# Editing a minibinder against a pyridoxamine 5'-phosphate oxidase domain protein

The target is a pyridoxamine 5'-phosphate oxidase N-terminal domain-containing protein from the Terrabacteria group, possibly a single domain of it: MAGQSPAIPAASEAGSVSVDPRAAELLSRTIIGQLGLIGLDGYPRVLPVWFEYRDGEVLIASQPNTYKGRALARNGNASLSVSTIERPYHIATVVGDATVERLPEPARIEFITAIAHRYLGDEGGSEYLVRWSKGGHPGDGELIRLRPRSVNFYLS

The starting binder has 66 residues: MSENLYTEEDYQELLEYIAKKFKKAGFKTAEEVIEFMIEYYAMDYPLDLIIITSERFKKELEELLK

Predicted starting complex, target first:
Amino acid sequence: MAGQSPAIPAASEAGSVSVDPRAAELLSRTIIGQLGLIGLDGYPRVLPVWFEYRDGEVLIASQPNTYKGRALARNGNASLSVSTIERPYHIATVVGDATVERLPEPARIEFITAIAHRYLGDEGGSEYLVRWSKGGHPGDGELIRLRPRSVNFYLS
Amino acid sequence: MSENLYTEEDYQELLEYIAKKFKKAGFKTAEEVIEFMIEYYAMDYPLDLIIITSERFKKELEELLK
């Protein structure tokens, strides 16, 4: 048997959008992302998320049965904004199409482990994971995959 | 009616999922579950927390945890 696919494979079209290297660099930093989506009532919602920018896509692990997962499954039109807090502000915006996919438990644990350590540091991430596991056996989760139609960078 | 954040079906799916998950994890009361979710799941559930902290949800979750 040849090699195996990554636990979270890239979408086939991910690399076709032209991306300013400064936006790609910013999206690769550890910053709280502001995820824009169309709510179940048709109104826009903006929610903070931990995310990873990988292979030209934005990846967000989500608990099952969340408002954002339901909303994006119904309407995948979505966006992500990230910015720095010190001037000059570095700002990247992603507009694209999101899907909500099943995230099997082994891949979920791997992703959450890596992202918690990245956002909270080694000690903070370990503490988070201990507490997270007290909410019960993790099981399968969801992966929100935002495929960009455009990625813009600007300074303000 | 149709202006609600969740349909009745969505509400029941959320309620049943939360009850099953946390009962299996050994949580005994709705208050324990809700406090845990506020502390550790707020970023996943900010709009859901409006529903999860409601009196209806707390009462119905308490029954399911029995």
């Amino acid at each position: 048997m040849a090699g195996q696919s990554p636990a979270i494979p890239a979408a086939s079209e991910a690399g076709s959008v032209s991306v300013d290297p400064r936006a790609a660099e910013l999206l690769s930093r550890t910053i709280i992302g502001q995820l824009g989506l169309i709510g179940l009532d048709g109104y826009p919602r903006v929610l903070p998320v931990w995310f990873e920018y990988r292979d030209g896509e934005v990846l967000i692990a989500s608990q099952p049965n969340t408002y954002k997962g339901r909303a994006l499954a119904r309407n995948g039109n979505a966006s992500l904004s990230v910015s720095t807090i010190e001037r000059p502000y570095h700002i990247a915006t992603v507009v694209g199409d999101a899907t909500v996919e099943r995230l099997p438990e082994p891949a979920r644990i791997e992703f959450i482990t890596a992202i918690a350590h990245r956002y909270l540091g080694d000690e903070g991430g370990s503490e988070y994971l201990v507490r997270w596991s007290k909410g019960g056996h993790p099981g399968d989760g969801e992966l929100i995959r935002l495929r960009p139609r455009s990625v813009n960078f600007y300074l303000s | 009616m149709s202006e609600n954040l969740y349909t009745e079906e969505d509400y029941q799916e959320l309620l049943e999922y939360i009850a099953k998950k946390f009962k299996k994890a050994g949580f005994k009361t709705a208050e324990e579950v809700i406090e845990f979710m506020i502390e550790y799941y707020a970023m996943d559930y900010p709009l859901d927390l409006i529903i999860i902290t409601s009196e209806r949800f707390k009462k119905e979750l308490e029954e399911l945890l029995k």

The site includes the target's stretch from Gln63 to Arg70, a strand carrying Arg45, Leu47, Pro48 and Val49, and a helix bearing Arg131, Trp132, Lys134 and Gly135. The binder meets these with three helices and the adjoining loops.

All structures here are modeled, so every effect on binding is a prediction rather than a measurement. Each variant makes one edit to the reference, meaning the best design so far, initially the starting binder.

## Asp48His

Does Asp48His leave binding intact? No, predicted binding is severely impaired. Asp48, in the binder's third helix, rests against target Thr66 and Tyr67 and hydrogen-bonds to the Tyr67 backbone. With histidine, the binder cannot be placed reliably. A small carboxylate probably suits this backbone site better than a bulky ring, though there are no dependable new contacts to confirm it.

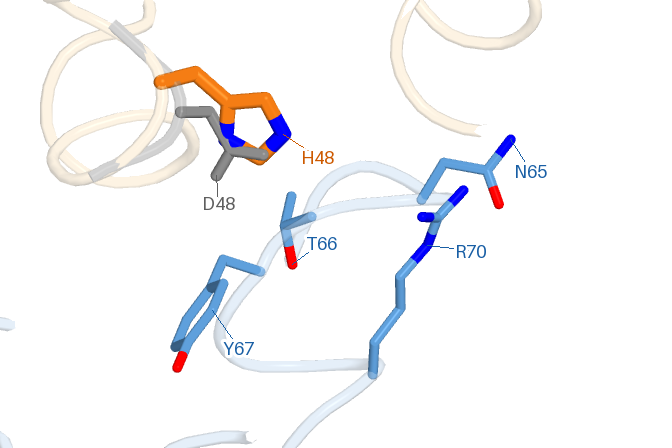
Asp48His beside target Asn65, Thr66, Tyr67 and Arg70, with the old side chain gray, the new one orange and target residues blue. Each close-up shows one of several predicted models, with close polar atoms joined by dashes; the text follows the consensus of the predictions, so the two can differ.

## Thr7Asn

Is it fair to say that Thr7Asn outperforms the reference? Yes, it is predicted to bind better, and it becomes the new reference. Neither threonine nor asparagine at this position in the binder's opening loop keeps a consistent contact with the target, so the contacts do not explain the gain.

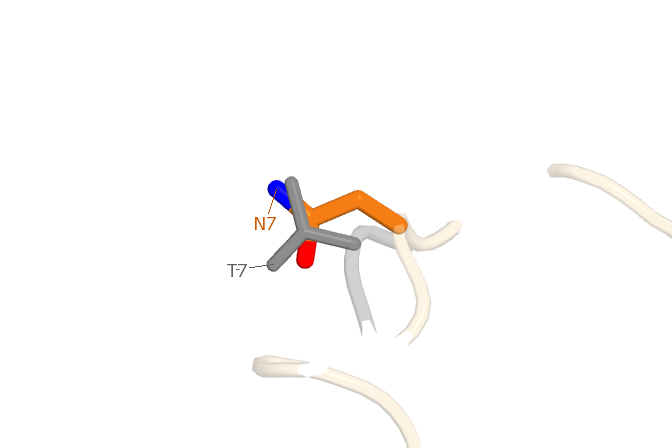
Thr7Asn, with no target residue near enough to draw.

## Ala42Gly

With Ala42Gly, would the binder hold on more firmly? No, it is expected to hold about as firmly as before, and alanine stays. Neither residue steadily engages the target from this loop. The binder's neighboring Met43 gains a contact with target Trp50, without evident benefit.

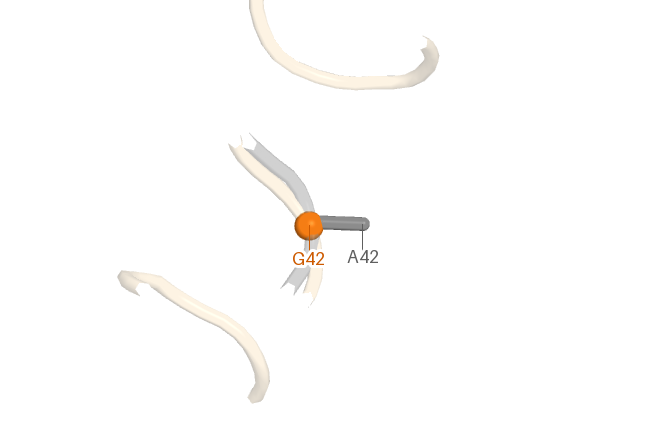
Ala42Gly, with no target residue within drawing range.

## Glu13Asn

Does the Glu13Asn variant show enhanced affinity? No, its computed affinity is diminished. Glu13, in the binder's first helix, forms a salt bridge with target Arg70. Asparagine is shorter and neutral, and only grazes target Asn65, while binder Tyr6 loses contact with target Leu40. The missing charge pair is the likely cost.

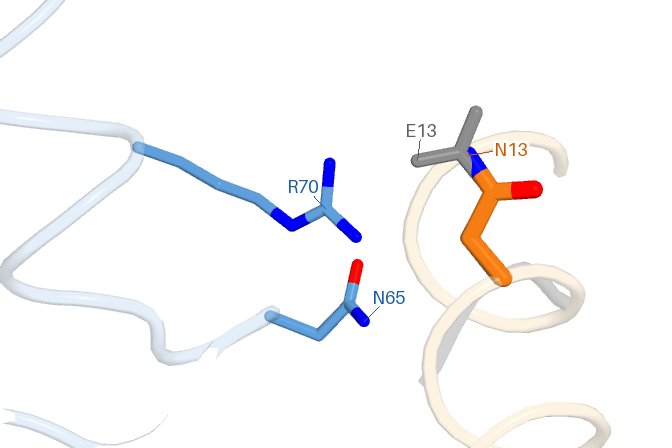
Glu13Asn with target Asn65 and Arg70.

## Tyr45Phe

Does binding survive Tyr45Phe? Yes, it is essentially untouched in the prediction, and the reference keeps tyrosine. In the binder's third helix, either ring lies against target Gln63 and Thr66. Removing the hydroxyl removes a hydrogen bond to the backbone of target Pro64, while binder Asp44 gains one to target Gln63. The hydroxyl's bond appears to be either minor or readily compensated.

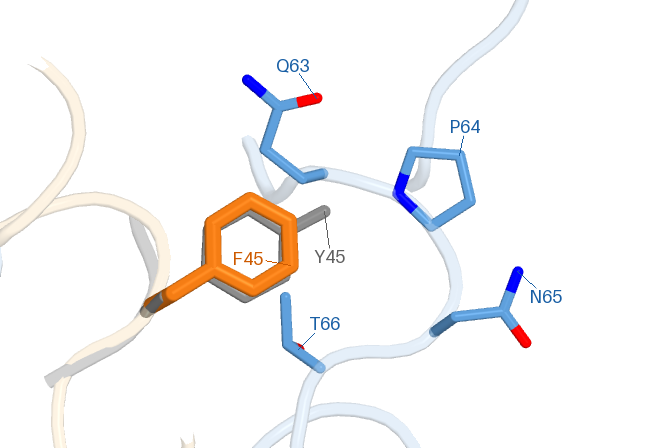
Tyr45Phe with target Gln63, Pro64, Asn65 and Thr66.

## Tyr17Ser

Does the Tyr17Ser variant outperform the reference? No, it is predicted to underperform. Tyr17, in the binder's first helix, covers target Pro64 and Asn65. Serine still touches Asn65 and hydrogen-bonds to it, but no longer reaches Pro64, and binder Tyr45 loses its bond to that proline's backbone. Aromatic rings pack well against proline, and the new polar contact seems a poor substitute.

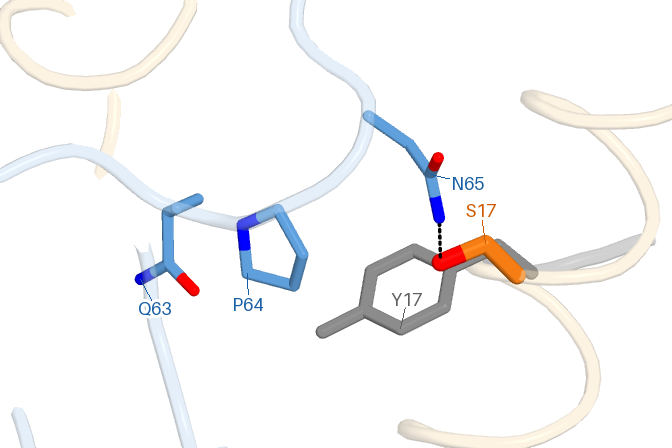
Tyr17Ser with target Gln63, Pro64 and Asn65.

## Tyr6His

Would Tyr6His give the binder a firmer hold? No, the modeled hold is less firm. From the binder's opening loop, Tyr6 nestles against target Leu40, Tyr67 and Arg70 and hydrogen-bonds to the Tyr67 backbone. Histidine stays against Tyr67 and hydrogen-bonds to Arg70, but gives up the other packing and the backbone bond. Its smaller ring probably cannot span the patch.

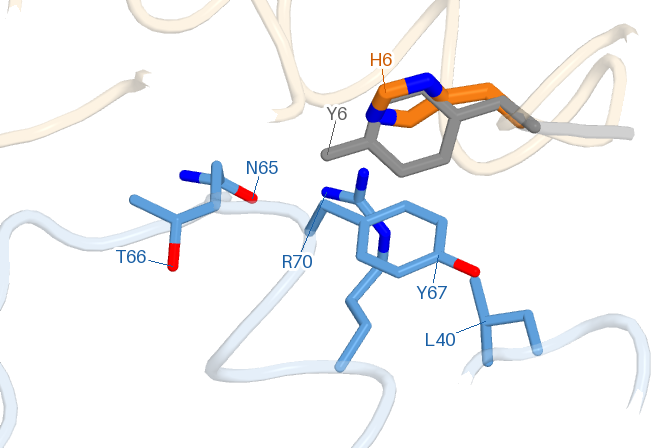
Tyr6His with target Leu40, Asn65, Thr66, Tyr67 and Arg70.

## Met43Lys

Does Met43Lys enhance affinity? No, predicted affinity falls sharply. Met43, in the loop before the binder's third helix, lies on target Pro48 and Val49. Lysine meets target Trp50 instead, the binder shifts, and its Pro46 loses contact with target Leu47. A plausible reading is that this nonpolar strand surface cannot repay the cost of taking a charged group out of water.

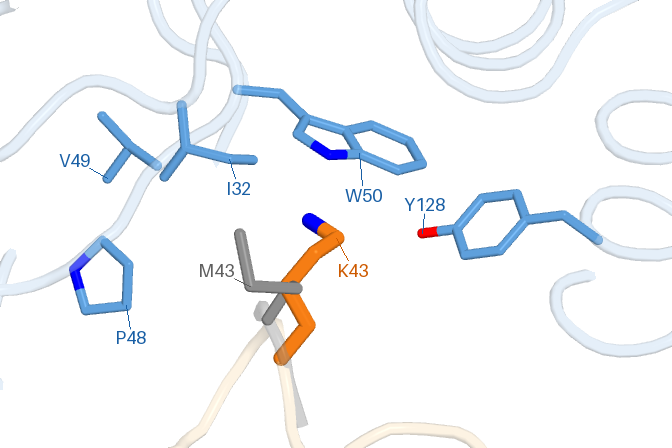
Met43Lys with target Ile32, Pro48, Val49, Trp50 and Tyr128.

## Tyr41Pro

Does Tyr41Pro leave binding intact? No, it is predicted to impair binding greatly. The binder's loop residue Tyr41 leans on target Trp132 and hydrogen-bonds to its backbone. The proline variant has no trustworthy bound arrangement. Proline both removes the aromatic side chain and restricts the loop's backbone, and either could be responsible.

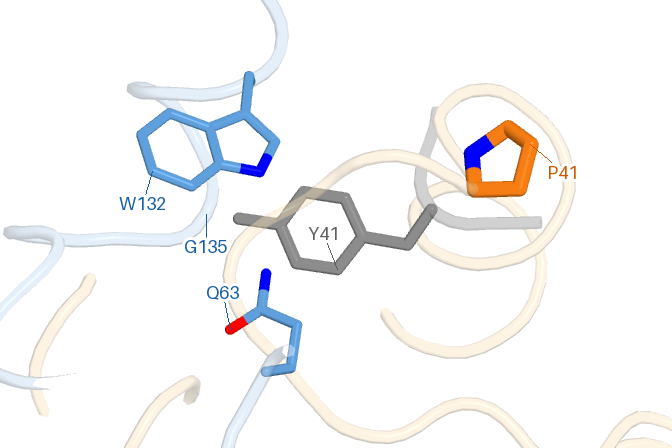
Tyr41Pro, with the variant laid onto the earlier design's pose, beside target Gln63, Trp132 and Gly135.

## Tyr17Asn

Is it true that Tyr17Asn outperforms the reference? No, its computed binding is far worse. Where the binder's tyrosine covers target Pro64 and Asn65, asparagine only brushes Asn65, and binder Tyr45 again loses its backbone bond. New contacts from binder Phe36, Met43 and Asp44 do not make up the difference. Both replacements at position 17 suggest that the ring matters, with serine perhaps suffering less because it keeps a grip on Asn65.

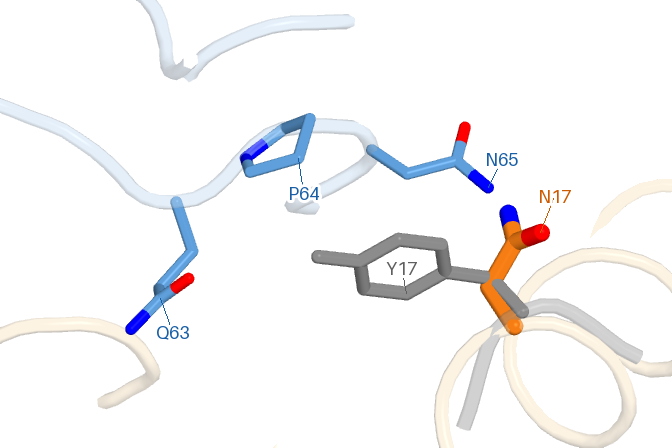
Tyr17Asn with target Gln63, Pro64 and Asn65.

## Leu47Ala

With Leu47Ala in its third helix, would the binder hold on more firmly? Yes, it is expected to, and this variant becomes the reference, carrying Thr7Asn along. The binder's leucine touches target Arg45, Leu47 and Tyr67, and alanine keeps the latter two.

Elsewhere, binder Pro46 leaves target Leu47, but binder Phe27 reaches target Lys134, and binder Phe36 adds target Arg131 and Trp132. The smaller side chain may let the binder settle more closely against that target helix.

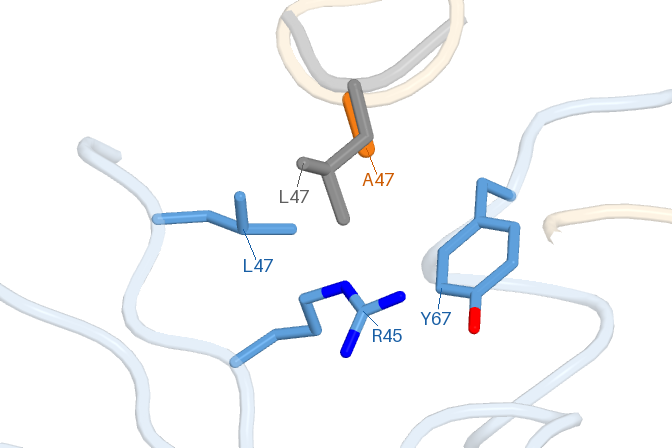
The binder's Leu47Ala with target Arg45, Leu47 and Tyr67.

## Tyr41Gln

Does Tyr41Gln raise affinity over the new reference? No, modeled affinity is lower. The binder's Tyr41 now touches target Gln63 as well as Trp132, and still bonds to the Trp132 backbone. Glutamine merely skims target Gln63 and Gly135. Binder Phe27 and Phe36 lose target Lys134 and Trp132, respectively, and binder Lys21 moves its hydrogen bond from Gly135 to Gln63. A flexible amide apparently cannot stand in for the broad ring.

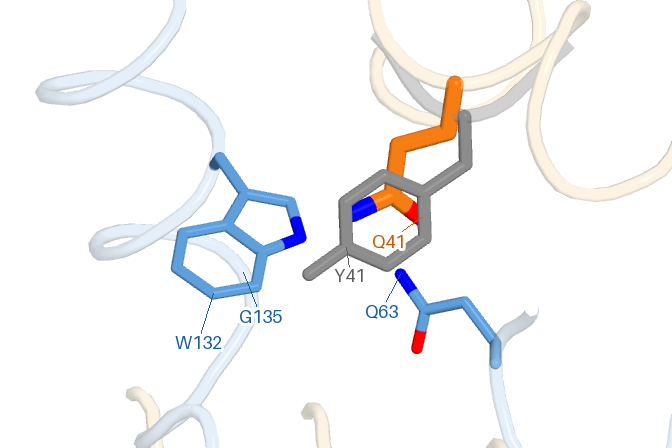
Tyr41Gln with target Gln63, Trp132 and Gly135.

## Tyr41Pro alongside Ala47

Does Tyr41Pro preserve binding when the binder carries Ala47? No, predicted binding is again far weaker. Proline touches target Tyr128 in place of Gln63 and Trp132. Binder Phe27 loses target Lys134, while binder Phe36 and Asp44 both lose target Trp132. Since proline fares worse than glutamine, backbone restriction may add to the cost of losing tyrosine.

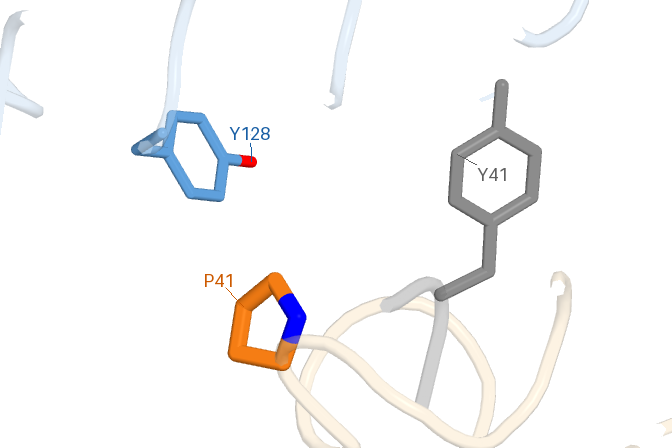
Tyr41Pro, with the old binder laid onto the new pose, beside target Tyr128.

## Phe22Gln

Can the Phe22Gln variant be said to outperform the reference? No, it is predicted to underperform by a wide margin. Phe22, in the binder's first helix, sits on target Gly135, which glutamine scarcely reaches. Binder Lys21 loses its bond to the Gly135 backbone, and binder Phe36 and Asp44 lose target Trp132. Glycine leaves the backbone open to a flat ring, and phenylalanine may also support the binder's own fold.

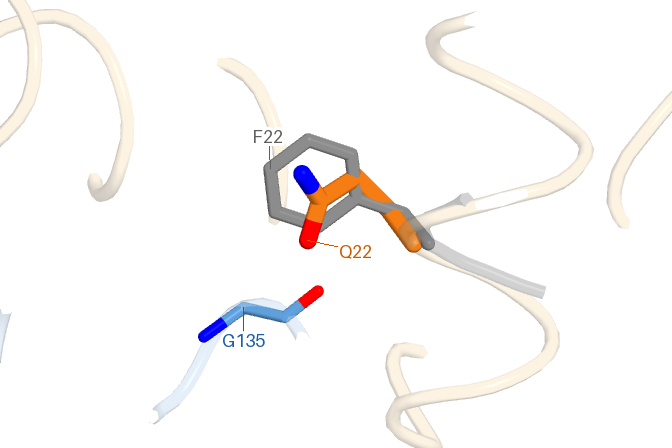
Phe22Gln with target Gly135.

## Ala47Gly

Would Ala47Gly tighten the binder's hold? No, the computed hold is looser. The binder's alanine rests on target Leu47 and Tyr67, whereas glycine makes only glancing contact, and binder Tyr41 loses target Gln63. Alanine thus beats both a larger and a smaller residue. Its methyl group probably supplies enough packing without crowding, and glycine may also destabilize the third helix.

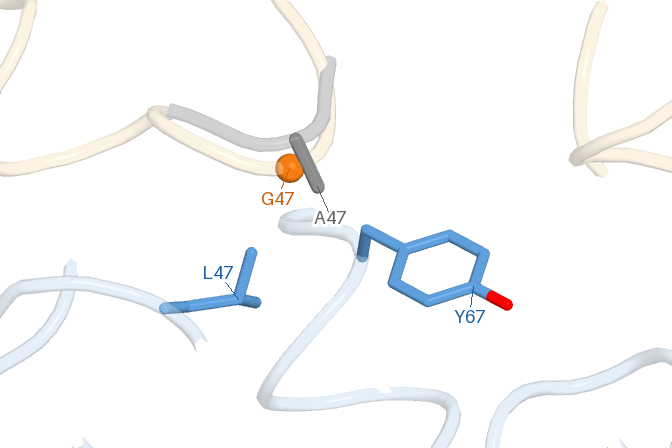
Ala47Gly with target Leu47 and Tyr67.

## Tyr6Asn

Does the Tyr6Asn variant show greater affinity? No, predicted affinity is greatly diminished. Asparagine gives up tyrosine's contacts with target Leu40, Tyr67 and Arg70, including the backbone bond, and just grazes target Arg74. Binder Leu5, Phe27 and Tyr41 also lose contacts. Histidine's milder loss, on an earlier reference, suggests that a smaller ring does part of tyrosine's job and a short amide very little.

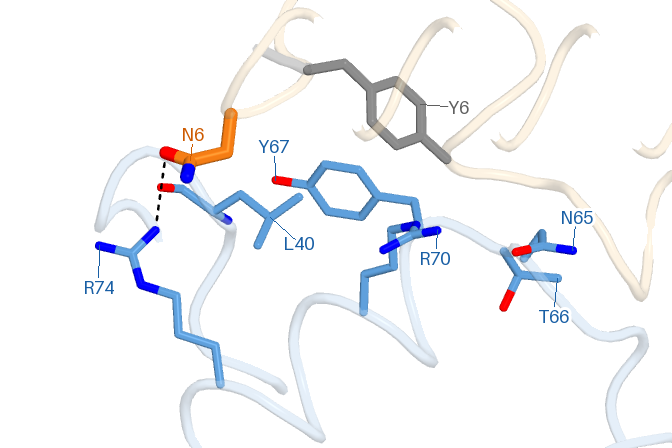
Tyr6Asn with target Leu40, Asn65, Thr66, Tyr67, Arg70 and Arg74.

## Pro46Tyr

Does Pro46Tyr leave binding intact? Yes, and it is predicted to improve it, so the edit is kept. In the reference, this third-helix proline touches only target Pro48, while tyrosine spans target Leu47 and Pro48. Binder Phe27 also reaches target Gly135. Binder Asp44 loses its hydrogen bond to target Trp132 but gains contact with target Ser62 and a salt bridge with target Lys68. Wider coverage of the nonpolar strand, these adjustments, or both could explain the gain.

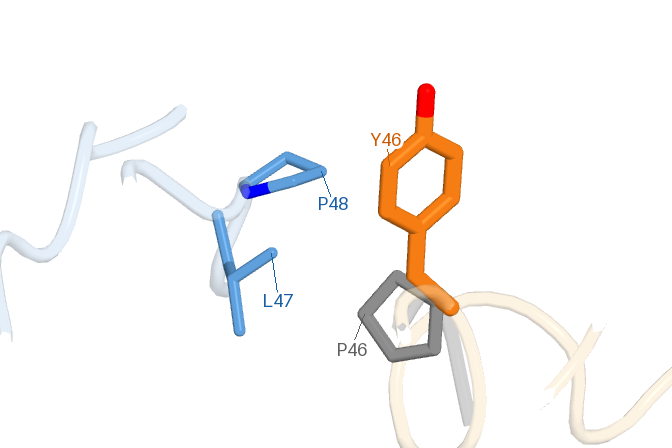
Pro46Tyr with target Leu47 and Pro48.

## Thr7Asn, Leu47Ala and Pro46Tyr together

The best design overall carries these three edits: MSENLYNEEDYQELLEYIAKKFKKAGFKTAEEVIEFMIEYYAMDYYADLIIITSERFKKELEELLK

Its interface is modeled with confidence, and it is predicted to bind far better than the starting binder.

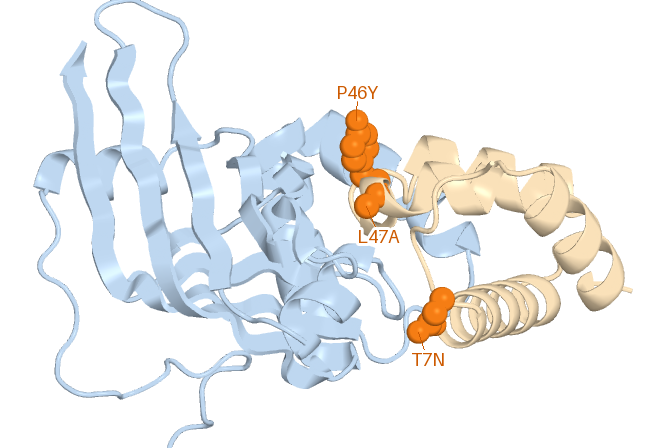
The final complex, with the target pale blue, the binder pale orange and the side chains from Thr7Asn, Leu47Ala and Pro46Tyr as orange spheres.

## What this target wants from a binder

The predictions favor aromatic rings across the binder's face: Tyr6 against target Leu40, Tyr67 and Arg70, Tyr17 over target Pro64, Phe22 on target Gly135, and Tyr41 at target Trp132. At binder position 45, tyrosine and phenylalanine serve about equally.

Along the target's strand, they favor nonpolar surface of suitable size, with methionine at binder position 43, tyrosine at 46 and alanine at 47. Among polar residues, they favor binder Asp48 at the backbone of target Tyr67 and binder Glu13 opposite target Arg70. Binder Asn7 is also preferred, for reasons the contacts do not reveal.

The edits to avoid, on these predictions, are those that swap the binder's rings at 6, 17, 22 or 41 for smaller polar residues, or that introduce asparagine at 13, proline at 41, lysine at 43, glycine at 47 or histidine at 48.